Client: The target is antibiotic biosynthesis monooxygenase from Chloroflexota: MPAYGCYVKFTTQPGQRDALVEHLLSAAAFIEKAAGCELYIINTSPTEPESVWVTEVWRSQEEHDASLTIEGAQAAIKQVLPLLAGSPEKIDVLPVGGKGLSLA

The starting antibody Fv, numbered sequentially along each chain, is: VH: QVQLVQSGAEVKKPGASVKVSCKASGYIFTNDAIHWVRQAPGQRLEWMGWIALKKDKKRYSQKFQDRVTITRDTSTTTAYMELSSLRSEDTAVYYCALTWTDNKPPIFYIWGQGTMVTVSS VL: DIVMTQSPDSLAVSLGERATINCKSSQSILDEYLGGNMLAWYQQKPGQPPNLLIYWESVRASGVPDRFSGSGSGTDFTLTISSLQAEDVAVYYCHQGYSEPYTFGGGTKVEIK

In silico complex, binder last:
């Protein structure tokens, strides 16, 4: 199964890291309903106080892309715009296996 | 609060070069970048390029890349813009502006006071 | 290059009345991941540098009065000043941050009628 993964780095404006984390955790409830999401982890950085990383694994890239158009997800994403310093950086990966994944 | 203080006005002859400085005071974050934007009299603002303050990363507008050099001094948190082979149409106010990130979109949330460069014979 | 076209070139509005400034981008400036437009508005008073008013199409910058608002649909964007004040006399520029070269509109001069 051609799984899709990404590492997404958000950079916030000064002092907005915890607010972004709060919004992303709220958005995770919509992601729980999204078809194909296997992993969605929100991380803070131990060295960069304005950085928030999201670790994602999806059954396919198509399912990940479809999740971005879900109405509740779009509304949640727009709520984070005031907190951001710029567009997030995204690194695409192809998960091949490991603990925590149920690959067939 | 970060402030950007630019060097003083310059009068130059055609063919000369000018180097404008932009000193950032206050705390500078890893991703902060300085952009250079100029405005000729009565004209719109025109983007020239940018440099990251703490990374080895910069980009130039294609229009200016043959004549502009953007540098920085990390020890003084100062950015520089040098424009060579000056022409009368380079007469403008040159601004530096600070962004929170070296990624798009550049959000120019702090501007320097501007440096008038006049090119005349 | 993305062309930013503003209208009108100048606008005269009575104190306390609404001012509306339009900006059109020659192509989409939408961030595909976030679903947000990379459009900003700057205010410039005579002899002063520009000052950030709005970014991400509609997000008001810190310290900017709530009479300033931004909106848009597709490639058409609007800056609205709901009740014009004397200190709002300035030239207003839209700006796209989507792709280099980052470009500004031609400006709209707002005056008191």

Consultant: All structures and binding effects here are computed rather than measured.

Client: Is heavy P105G predicted to improve binding?

Consultant: Yes, and it becomes the parent. In CDR-H3, the proline packs against target G86, while glycine only grazes A85 to S87. Heavy N103 trades a hydrogen bond to target S87 for packing on E89. Glycine's flexibility may let the loop settle better.

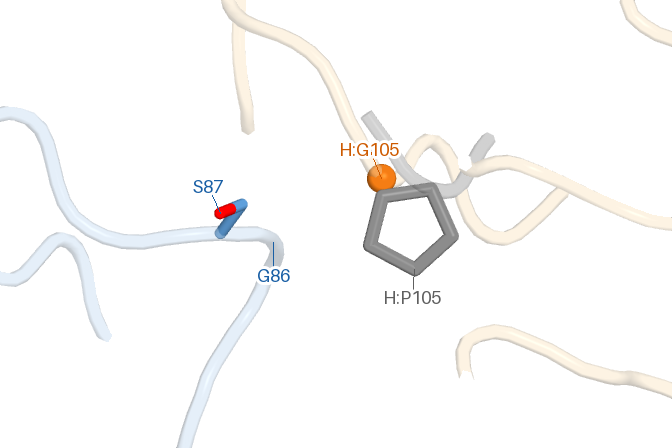
Heavy P105G by target G86 and S87, with the old side chain gray, the new orange and the target blue. Dashes in these pictures mark polar contacts in a single prediction; the text counts only contacts that most of the models share.

Client: With heavy Y109F, is the binder modelled as less sticky?

Consultant: No, stickier, so it carries forward. This CDR-H3 ring still rests on target Q13 but gives up hydrogen bonds to Q13 and the L84 backbone. Heavy N31 gains bonds to target K9 and S51. Perhaps the hydroxyl's bonds do not repay its removal from water.

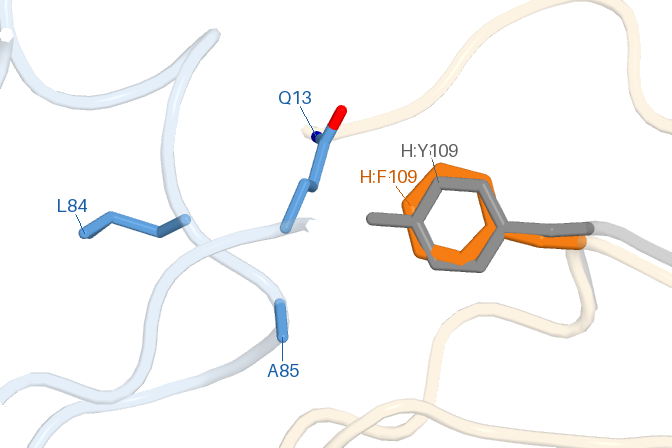
Heavy Y109F near target Q13, L84 and A85.

Client: Would heavy N103I + G105S be expected to mature affinity?

Consultant: No, predicted affinity erodes sharply. In the parent, N103 lies against target E89 and G105 skims A85 to S87. The variant has no reliable pose, so contacts cannot explain the loss or single out either mutation.

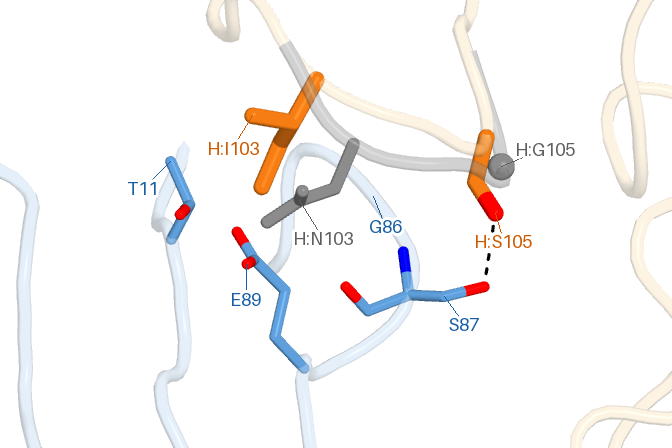
Heavy N103I + G105S with target T11, G86, S87 and E89.

Client: Does light D31P improve predicted binding?

Consultant: No, it makes it much worse. This CDR-L1 aspartate hydrogen-bonds to target S87, whereas proline makes no lasting contact. Heavy K104 also loses its packing on S87. Proline's constrained backbone may distort CDR-L1.

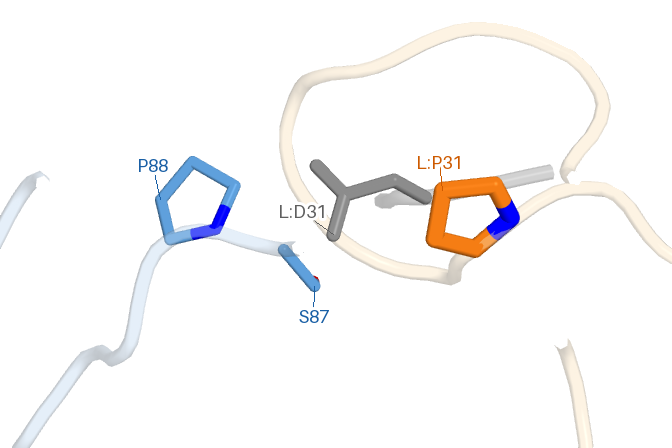
Light D31P beside target S87 and P88.

Client: Is light Y55T predicted to be less sticky?

Consultant: No, about equally sticky, and the parent stays. This framework tyrosine packs on target P82 and hydrogen-bonds to its backbone and to Q13. The shorter threonine keeps none of that, so those contacts seem dispensable.

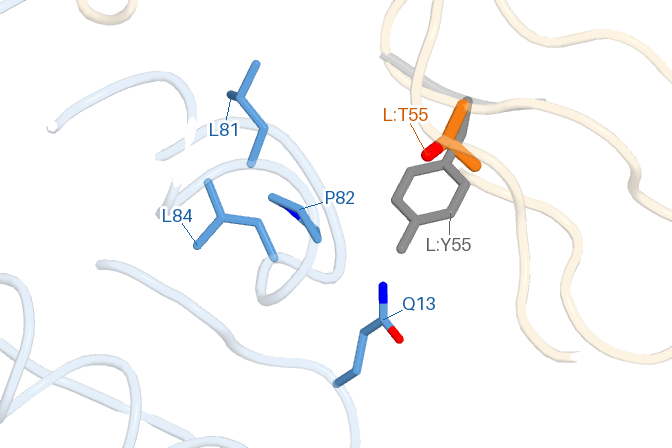
Light Y55T with target Q13, L81, P82 and L84.

Client: Would heavy F29V count as affinity-maturing?

Consultant: No, computed affinity stays about flat. The CDR-H1 phenylalanine covers target P14, P49 and E50, while valine reaches only E50. The ring's broader coverage apparently adds little.

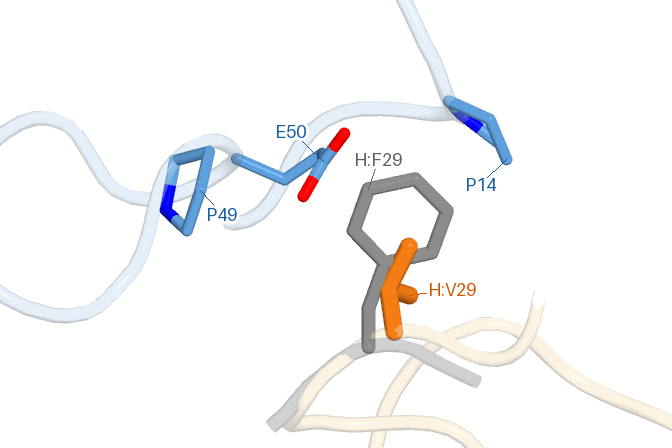
Heavy F29V near target P14, P49 and E50.

Client: Is heavy I107V expected to improve binding?

Consultant: No, it is predicted to be far worse. Isoleucine only brushes target L84 to G86, and valine just A85, which hardly explains the drop. Light Y55 and W56 lose contacts at target P82 and L81, so I107 may brace CDR-H3 against the light chain.

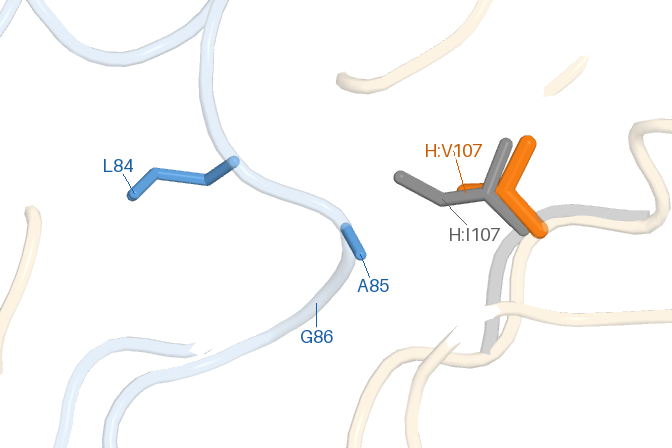
Heavy I107V beside target L84, A85 and G86.

Client: With heavy F29I, does modelled stickiness fall?

Consultant: No, it is much the same, so the parent stays. Isoleucine keeps target P14 and E50 but lets go of P49. As with valine, a smaller nonpolar side chain seems sufficient.

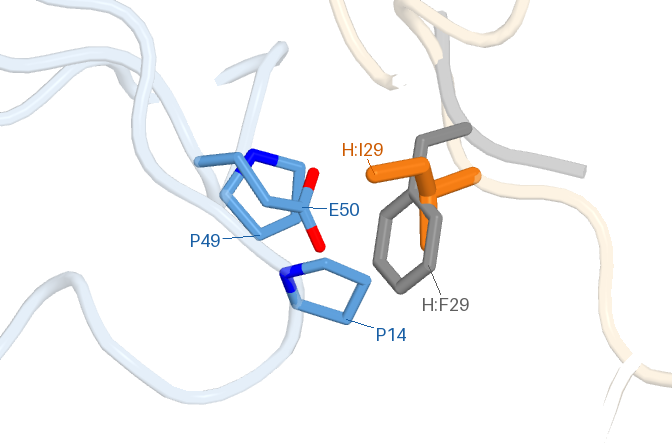
Heavy F29I with target P14, P49 and E50.

Client: Would light V59G mature predicted affinity?

Consultant: No, it erodes it severely. This CDR-L2 valine sits against target P82, and the glycine variant yields no trustworthy pose. Removing the side chain could cost nonpolar packing or loosen the loop, but either reason is speculative.

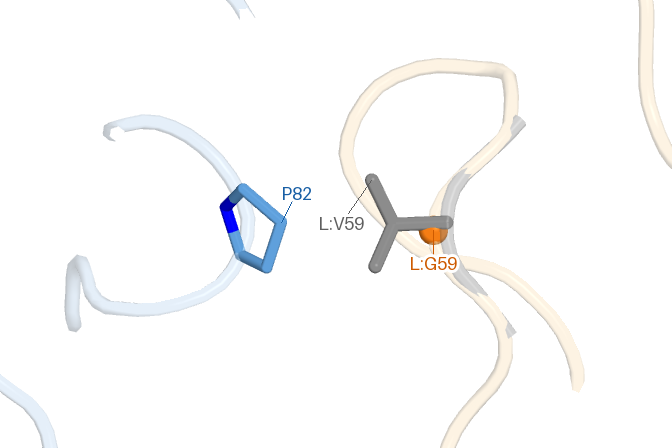
Light V59G by target P82, with the variant overlaid on the parent's pose.

Client: Does heavy N103G + I107G improve computed binding?

Consultant: No, it makes it worse. N103's packing on target E89 and I107's faint touch on L84 to G86 disappear, and heavy N31 loses hydrogen bonds to target K9, E48 and S51. CDR-H3 may become too floppy, though this round cannot separate the mutations.

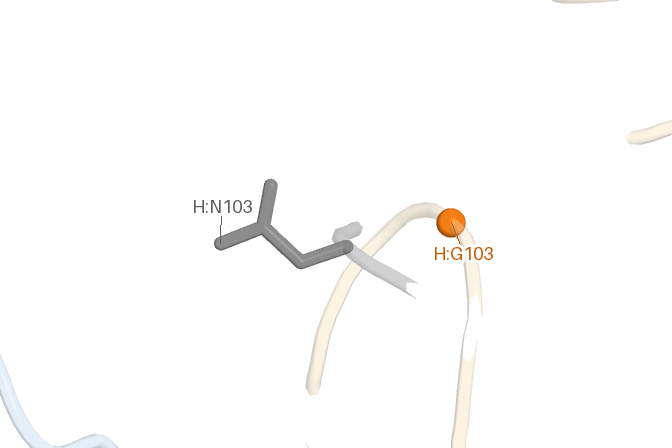
Heavy N103G, with the parent overlaid on the new pose and no target residue close enough to draw.

Client: Is heavy F29M + light D31I predicted to be less sticky?

Consultant: No, stickier, and this is the new parent. Methionine holds target P14 and E50 but not P49. Isoleucine replaces aspartate's hydrogen bond to target S87 with packing on S87 and P88, and light L34 gains target F10. A nonpolar side chain plausibly suits the P88 ring better than a charged one, but neither mutation is tested alone.

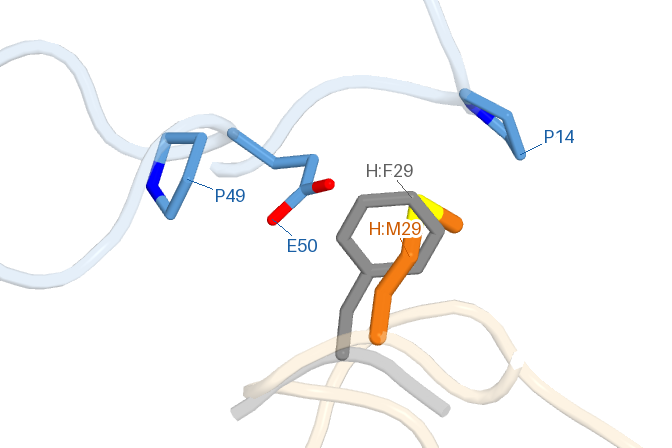
Heavy F29M near target P14, P49 and E50.

Client: Would light L34W be an affinity-maturing change?

Consultant: No, modelled affinity falls steeply. This CDR-L1 leucine nestles among target F10, I77, L81 and P88. Tryptophan loses L81, and light I31 comes away from target S87 and P88, suggesting the ring is too bulky for this hydrophobic patch.

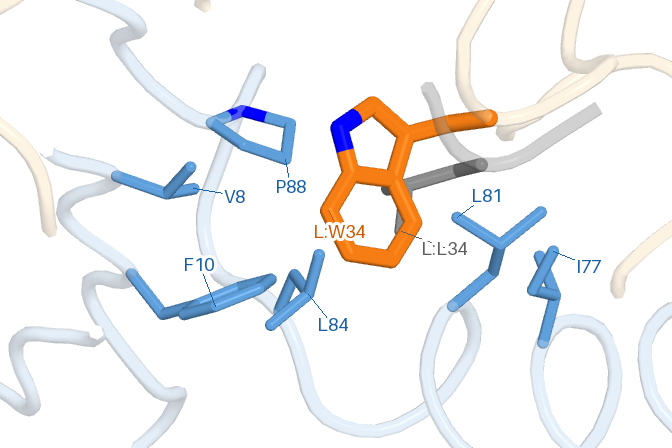
Light L34W among target V8, F10, I77, L81, L84 and P88.

Client: Does heavy M29S + G105P improve predicted binding?

Consultant: No, it is far worse. Serine loses target P14 and scarcely reaches E50. Proline packs on target G86 again, while heavy N103 switches its hydrogen bond from target E89 to the S87 backbone. Reversing the first round probably hurts, but serine may contribute too.

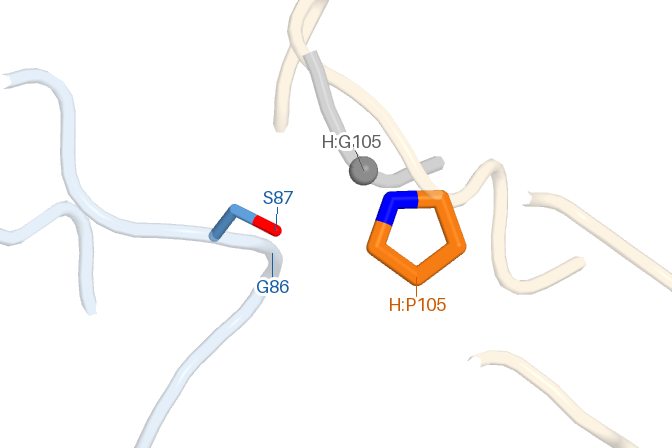
Heavy G105P beside target G86 and S87.

Client: With heavy W100Y + K104S, is the binder expected to be less sticky?

Consultant: No, about equally sticky, so the parent stands. In CDR-H3, tyrosine covers target Q13 and P14 as tryptophan does. Serine, like lysine, hydrogen-bonds to target S87 through its backbone, and also uses its hydroxyl. Similar contacts may explain the tolerance.

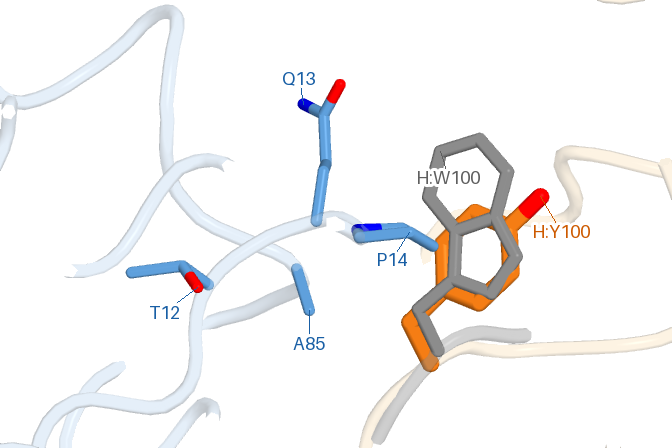
Heavy W100Y with target T12, Q13, P14 and A85.

Client: Would heavy T101S mature computed affinity?

Consultant: No, it stays roughly flat and is not kept. Both CDR-H3 residues lie against target T11 and A85, so threonine's extra methyl seems unnecessary.

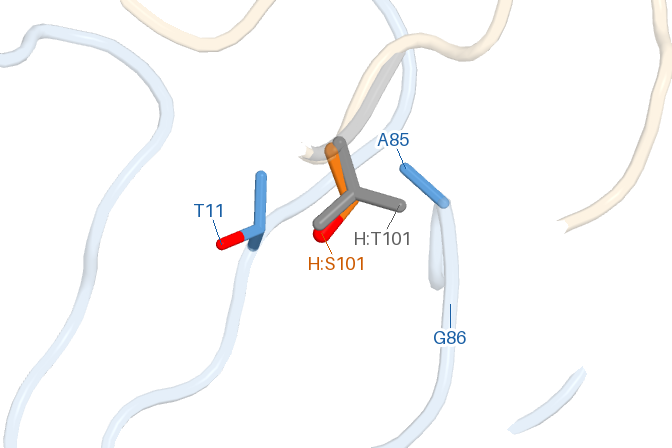
Heavy T101S near target T11, A85 and G86.

Client: Which design is best overall?

Consultant: The one with heavy F29M + P105G + Y109F and light D31I, predicted to bind far better than the start, with a confidently modelled interface: VH: QVQLVQSGAEVKKPGASVKVSCKASGYIMTNDAIHWVRQAPGQRLEWMGWIALKKDKKRYSQKFQDRVTITRDTSTTTAYMELSSLRSEDTAVYYCALTWTDNKGPIFFIWGQGTMVTVSS VL: DIVMTQSPDSLAVSLGERATINCKSSQSILIEYLGGNMLAWYQQKPGQPPNLLIYWESVRASGVPDRFSGSGSGTDFTLTISSLQAEDVAVYYCHQGYSEPYTFGGGTKVEIK

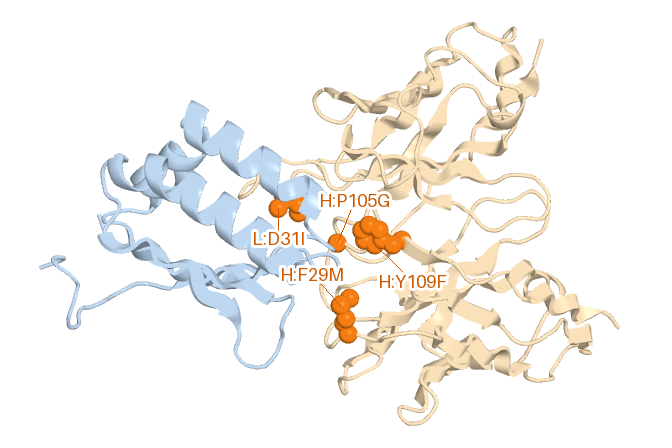
The final complex, target pale blue and binder pale orange, with side chains changed from the start as orange spheres.

Client: What does this target want from a binder?

Consultant: The predictions favor nonpolar side chains that fit closely: leucine at light 34 against target F10, I77, L81 and P88, valine at light 59 on P82, and phenylalanine at heavy 109 on Q13. Isoleucine at light 31, on target S87 and P88, does well alongside methionine at heavy 29, on P14 and E50.

In CDR-H3 they favor glycine at 105 and isoleucine at 107, apparently for loop shape. The best design also has an aromatic at heavy 100 over target Q13 and P14, and hydrogen bonds from heavy N103 to target E89 and the heavy 104 backbone to S87.

Heavy 29 tolerates several nonpolar residues, heavy 101 accepts serine, and light 55 accepts threonine. The predictions argue against proline at light 31 or heavy 105, tryptophan at light 34, glycine at light 59, shortening heavy I107, and the paired mutations that replace heavy N103.